# Nanobody edits against a T9SS type A sorting domain-containing protein

The target is a T9SS type A sorting domain-containing protein from Phaeodactylibacter sp., possibly a single domain of it.

Target sequence: MEANFRYSLSRPGRVRLTIYDLAGRRVAQLHDATQLSGEHSVLWAPDGRLGKGMYFAHLQTEEGTMALKLMLK

Starting nanobody, numbered sequentially along the chain: QVQLVESGGGVVQAGGSLRLSCAASGSNAKILVMAWYRQAPGNVRRLVAAINVIFGDTNYEDSVRGRFTISRDNAENTVSLQMNSLKPEDTAIYYCNVLTFYSPGDPVERSWGQGTQVTVSS

The predicted pose of the binder on its target:
Amino acid sequence: MEANFRYSLSRPGRVRLTIYDLAGRRVAQLHDATQLSGEHSVLWAPDGRLGKGMYFAHLQTEEGTMALKLMLK
Amino acid sequence: QVQLVESGGGVVQAGGSLRLSCAASGSNAKILVMAWYRQAPGNVRRLVAAINVIFGDTNYEDSVRGRFTISRDNAENTVSLQMNSLKPEDTAIYYCNVLTFYSPGDPVERSWGQGTQVTVSS
Repeated sequence: MEANFRYSLSRPGRVRLTIYDLAGRRVAQLHDATQLSGEHSVLWAPDGRLGKGMYFAHLQTEEGTMALKLMLK
Repeated sequence: QVQLVESGGGVVQAGGSLRLSCAASGSNAKILVMAWYRQAPGNVRRLVAAINVIFGDTNYEDSVRGRFTISRDNAENTVSLQMNSLKPEDTAIYYCNVLTFYSPGDPVERSWGQGTQVTVSS
């Protein structure tokens, strides 16, 4: 399964996009760098070794944070 | 630095109940996940229960599902574990664990409490 994460920045800034399991363990670091303003898209193709179940993505930007639930089948 | 203080451990007979509490203090950190782990003698520390602070979803180890309930109090930054129908196999040191960040630009960090002993006698 693949997931596509979209977000916008109104100004350049640091972005972290991290995937966690339900216990809060980090299972992927998709982005951790400064990005330009504008719309951005990050694709996640989960490692085949990840178990089925619920995960969540945590997006951190200088403009705020967002989280999204994910189901891996 | 988030500081975690566990309480509520002790000795109880099989079939009994205990309620563990963990207070997160000394910090402006935002909490993402609060969890309880346990470690029995000679074993690794394993997840017992977790609650996602943002979505409210909970997760339980299979052996405790239906007997243990994790909950949190938003006003007090406190997570609790209600443990009912306790069995000798539940004997372990129970640890509070939180996943936090201070501001949107800061890395997410994991913090552990010191542990509280739970002993279930037959």

All structures and binding outcomes here come from computation, not from experiment.

## F55L and N97Y

The candidate with F55L and N97Y is far inferior by the score to its parent, the starting design. In the parent, CDR2 residue Phe55 lies against target Ala67, Leu68 and Lys69, while Asn97 in CDR3 has no persistent contact. Leucine may cover that strand less well than a flat ring, but the candidate cannot be placed reliably on the target, and either edit could be responsible.

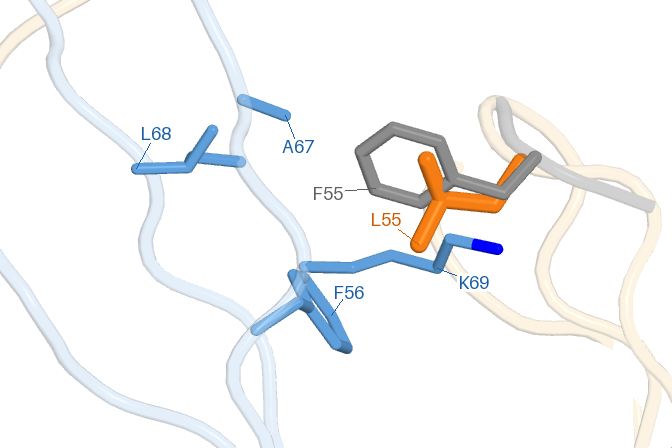
F55L, overlaid on the parent's pose near target Ala67, Leu68 and Lys69, with the old side chain gray, the new one orange and target residues blue. These views use one predicted model apiece and draw its polar contacts as dashes; some don't hold up in repeat predictions, and the text doesn't count them.

## F55Y and L99Y

With F55Y and L99Y, predicted binding is greatly reduced. Phe55 gains a hydroxyl, and CDR3 residue Leu99, which rests on target Tyr20 and Gly24, becomes a larger aromatic. Crowding at either site is plausible, though no dependable binding mode emerges to show it.

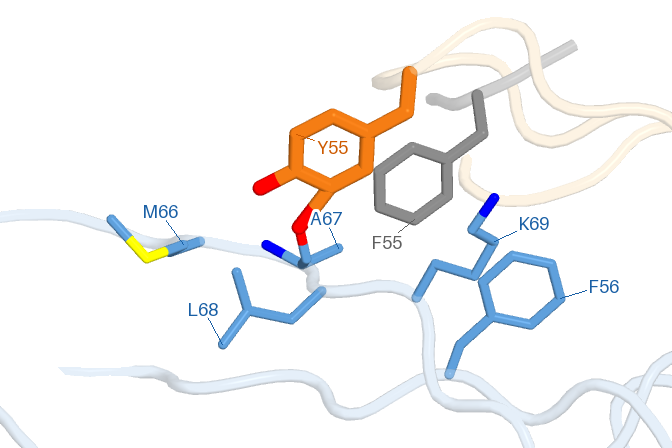
F55Y beside target Phe56, Ala67, Leu68 and Lys69.

## F55V and S103L

Combining F55V with S103L gives a candidate far inferior by the score. Valine has much less reach toward the target's Ala67–Lys69 strand than phenylalanine, and leucine adds bulk in CDR3 where Ser103 only grazes target Gln60. The modelled complex is too uncertain to separate these effects.

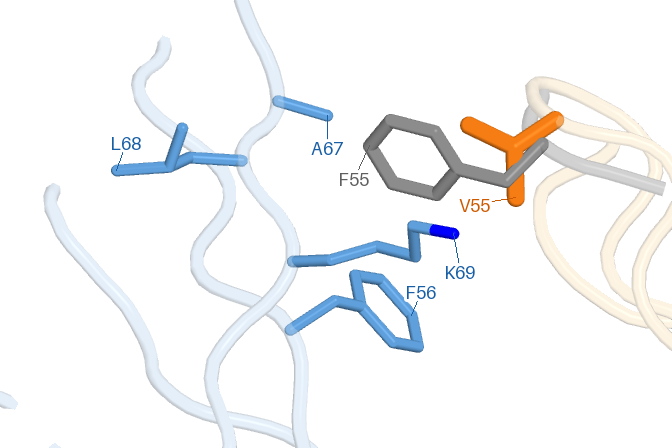
F55V, overlaid on the parent's pose near target Ala67, Leu68 and Lys69.

## F55Y and G105D

Predicted binding is sharply reduced by F55Y with G105D. The parent's Gly105, in CDR3, hydrogen-bonds through its backbone to target Arg16. Aspartate might seem a natural partner for arginine, but no reliable pose supports that pairing, and the accompanying change to the binder's Phe55 obscures its effect.

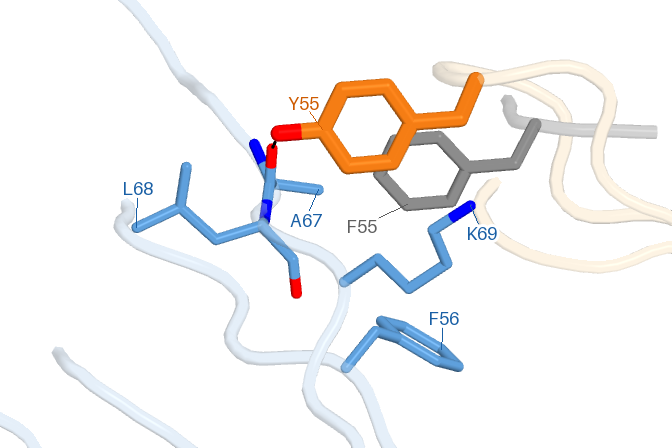
F55Y near target Phe56, Ala67, Leu68 and Lys69.

## F55Q and V108H

The F55Q and V108H candidate is greatly inferior by the score. Both edits put polar groups at nonpolar contacts: Phe55 on the target's Ala67–Lys69 strand, and CDR3 residue Val108 on target Tyr20. Burying such groups without partners could be costly, although the new contacts cannot be established.

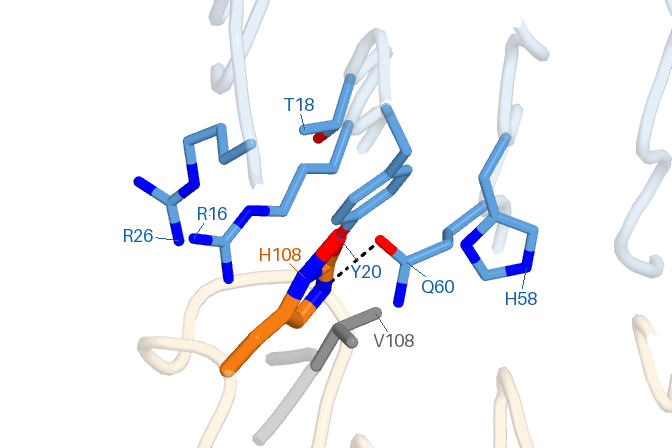
V108H among target Arg16, Tyr20, His58 and Gln60.

## L32S and P107E

L32S together with P107E leaves predicted binding much reduced, with no well-defined complex. In the parent, CDR1 residue Leu32 leans on target His58, and CDR3 residue Pro107 on target Arg16. Serine offers less nonpolar surface, while glutamate, despite a charge complementary to arginine, gives up proline's restraint on the loop.

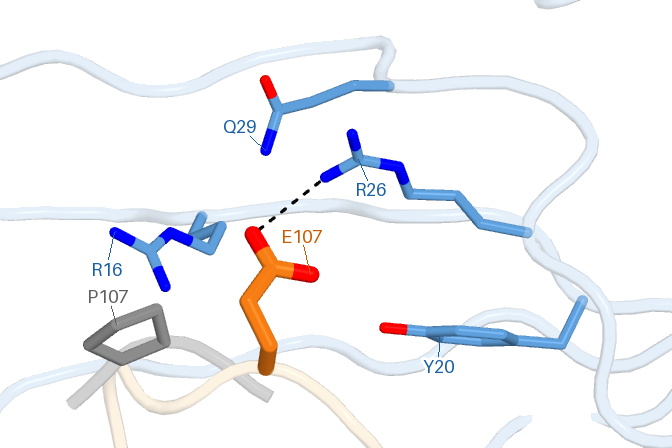
P107E near target Arg16, Tyr20 and Arg26.

## L99M

On its own, L99M makes the candidate far inferior by the score. The parent's Leu99 sits against target Tyr20 and Gly24, whereas the methionine version finds no convincing placement. Methionine is also hydrophobic but longer and more flexible, which suggests that this site depends on shape.

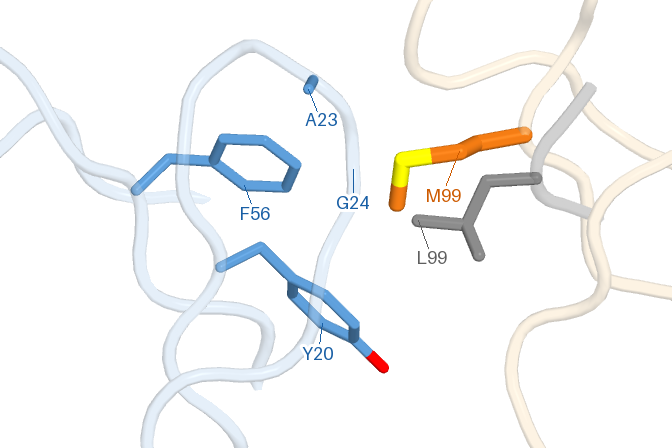
L99M beside target Tyr20, Ala23, Gly24 and Phe56.

## L99I

Predicted binding is also greatly reduced by L99I, and the pose is again uncertain. Isoleucine matches leucine in size but branches closer to the backbone. Taken with the methionine result, this implies a close fit between leucine and the surface formed by target Tyr20 and Gly24.

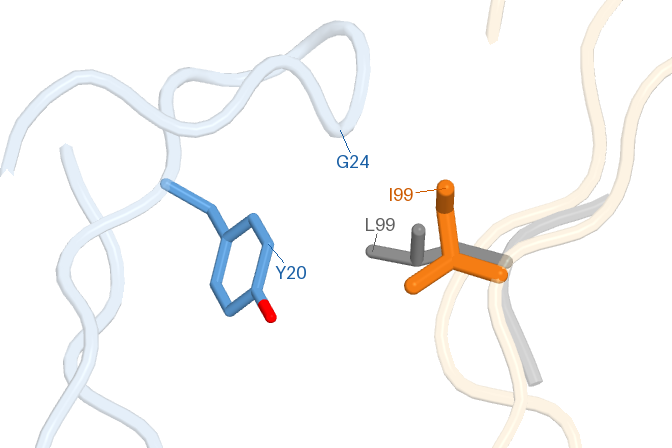
L99I beside target Tyr20 and Gly24.

## G105K

With G105K, predicted binding is improved, and the candidate becomes the parent. Lys105 keeps the backbone hydrogen bond to target Arg16 and adds contact with Glu62, in a target loop. A long, positive side chain plausibly suits this acidic neighbor, although no salt bridge is modelled. The binder's Phe55 also gains contact with target Phe56.

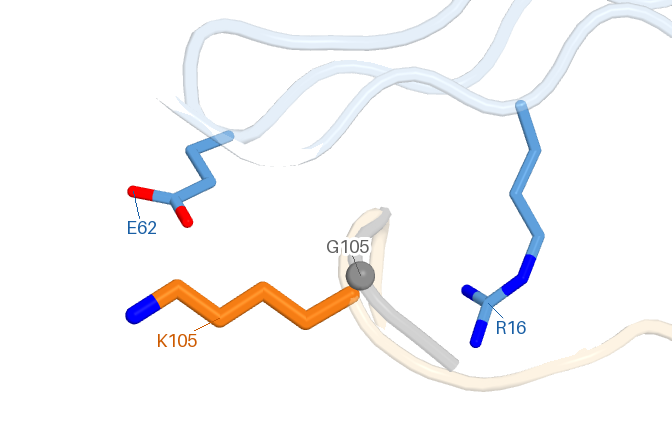
G105K with target Arg16 and Glu62.

## N52L and R110F

Against the new parent, N52L with R110F is far inferior by the score. Asn52 in CDR2 only brushes target Phe56, while Arg110 in CDR3 hydrogen-bonds to the backbone of target Gly24. A phenylalanine side chain cannot make that bond, but without a trustworthy pose the leucine remains an equally possible cause.

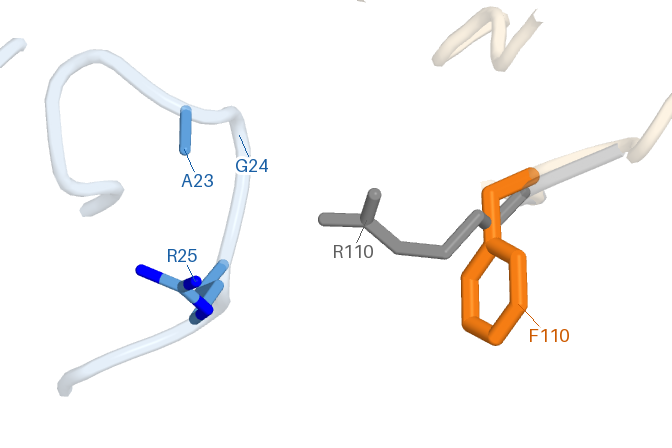
R110F, overlaid on the parent's pose near target Ala23, Gly24 and Arg25.

## F101Y and V108A

The candidate carrying F101Y and V108A is superior by the score, and both CDR3 edits are carried forward. Tyr101 preserves the ring's contacts with target His58 and Thr65 and adds a hydrogen bond to Thr65. Val108 only skims target Tyr20, His58 and Gln60 in this parent, and alanine stays marginally near Tyr20 and Gln60. The binder's Phe55 loses its contact with target Phe56. The new hydrogen bond is a plausible source of the gain, but neither edit is tested alone.

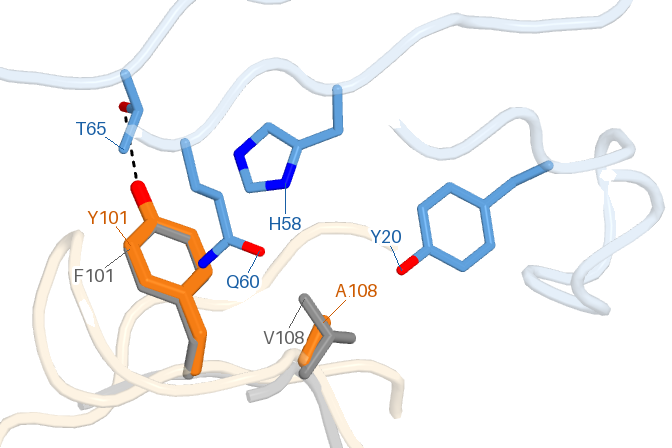
F101Y and V108A with target Tyr20, His58, Gln60 and Thr65.

## T58I and T100S

Predicted binding is improved by T58I with T100S, so this candidate takes over as the parent. Neither binder position 58 in CDR2 nor position 100 in CDR3 makes lasting contact with the target, before or after. The contacts therefore do not explain the result, and an indirect effect on loop shape is only a conjecture.

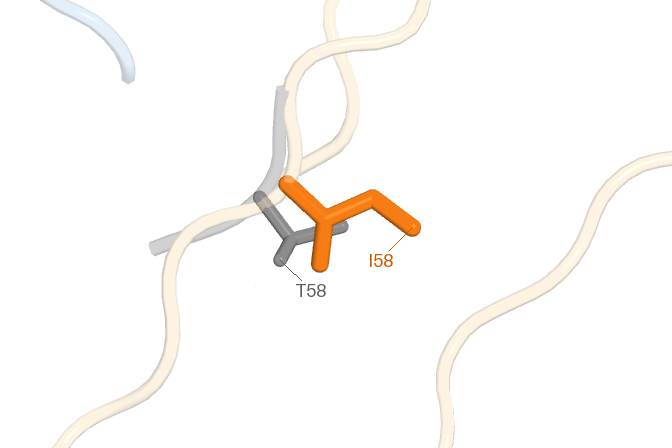
T58I, with no target residue close enough to be drawn.

## F55Y

F55Y alone is far inferior by the score. Tyr55 still lies against target Ala67, Leu68 and Lys69, and even adds hydrogen bonds to their backbone, so the contacts do not account for the loss. The hydroxyl may cost more to bury, or to fit, than those bonds repay. This edit could also have contributed to the losses in the earlier pairs containing it.

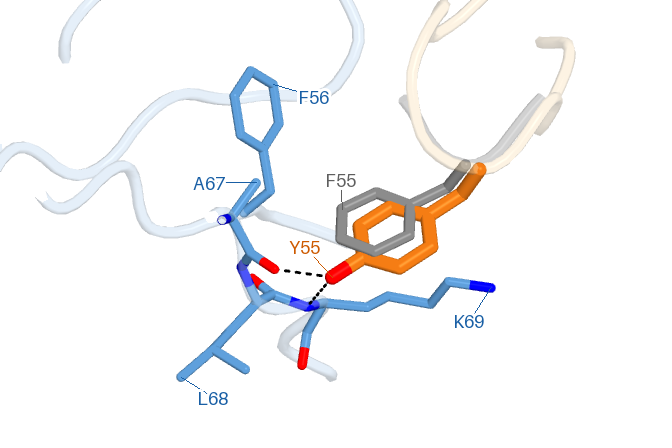
F55Y against target Phe56, Ala67, Leu68 and Lys69.

## L32K and V33N

Introducing L32K and V33N leaves predicted binding greatly reduced. In the parent's CDR1, Leu32 meets target His58, and Val33 nestles against target Ala23, Gly24 and Phe56. Charged and polar replacements probably suit this largely nonpolar patch poorly, though their placement is unresolved and neither is isolated.

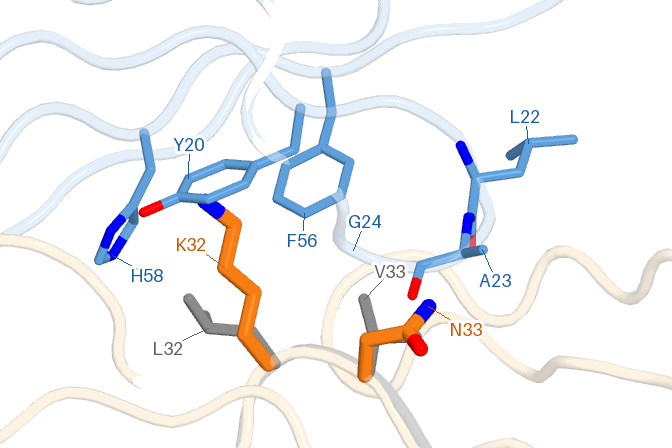
V33N and L32K, overlaid on the parent's pose near target Ala23, Gly24, Phe56 and His58.

## L32S and N52K

For L32S with N52K, the candidate is far inferior by the score and has no credible binding mode. Serine shortens the side chain that meets target His58, and lysine brings a charge to where Asn52 lightly contacts target Phe56. Lost nonpolar contact, an unpaired charge or both could be at work.

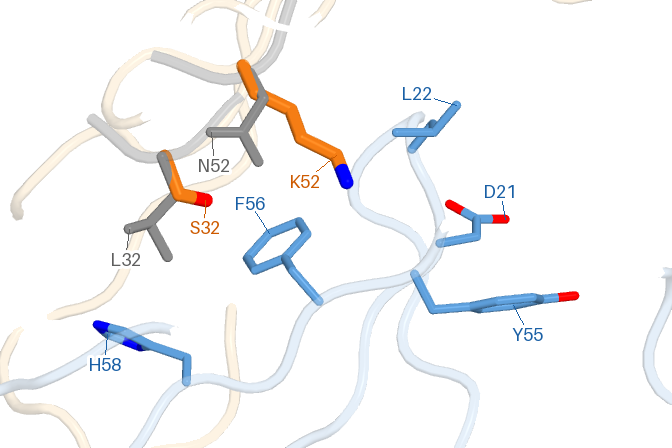
L32S and N52K, overlaid on the parent's pose near target Phe56 and His58.

## V33D and R110F

V33D paired with R110F leaves predicted binding sharply reduced. Aspartate puts a negative charge where Val33 meets target Ala23, Gly24 and Phe56, a likely mismatch. Phenylalanine replaces Arg110, which in this parent lies alongside target Arg25. The complex is too poorly defined to apportion the loss.

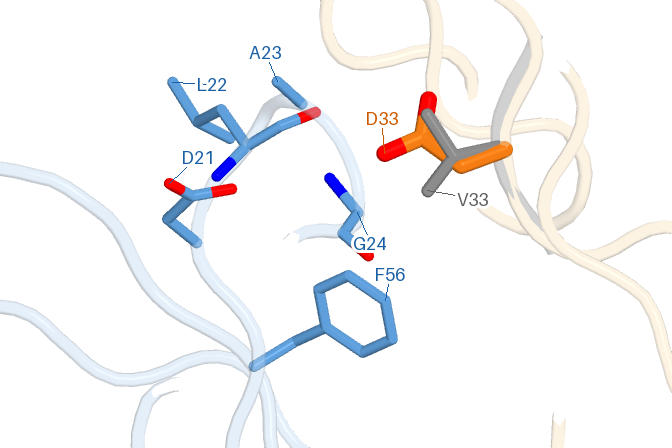
V33D, overlaid on the parent's pose near target Ala23, Gly24 and Phe56.

## Final design and target preferences

The best design carries T58I, T100S, F101Y, G105K and V108A. It is far superior to the start by the score, and its interface is predicted with confidence.

Final sequence: QVQLVESGGGVVQAGGSLRLSCAASGSNAKILVMAWYRQAPGNVRRLVAAINVIFGDINYEDSVRGRFTISRDNAENTVSLQMNSLKPEDTAIYYCNVLSYYSPKDPAERSWGQGTQVTVSS

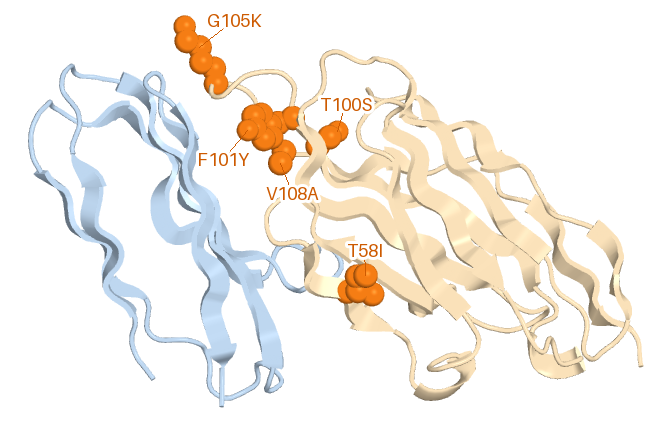
The final complex, with the target pale blue, the binder pale orange and side chains that differ from the start as orange spheres.

The predictions favor closely fitted nonpolar side chains, most clearly Phe55 on the target's Ala67–Lys69 strand and Leu99 on target Tyr20 and Gly24. Even conservative single edits at these positions greatly reduce predicted binding. Leu32 on target His58 and Val33 on target Ala23, Gly24 and Phe56 also appear best kept nonpolar, though that evidence comes only from paired edits.

In CDR3, the predictions favor lysine at 105, reaching target Glu62, and tyrosine at 101, hydrogen-bonding to target Thr65, the latter tested only with Ala108. The backbones of Pro104 and Asp106 bond to target Gln60, and that of Lys105 to target Arg16. Binder Pro107 and Arg110 rest on target Arg16 and Arg25, respectively. Elsewhere, binder Asp57 forms a salt bridge with target Lys69, while framework Leu47 and CDR2 Asn59 meet target Ala23 and Leu22, all without being varied.

The predictions argue against reshaping the binder's Phe55 or Leu99, placing polar or charged groups at its positions 32 and 33, and assuming that an added hydrogen bond is always a gain.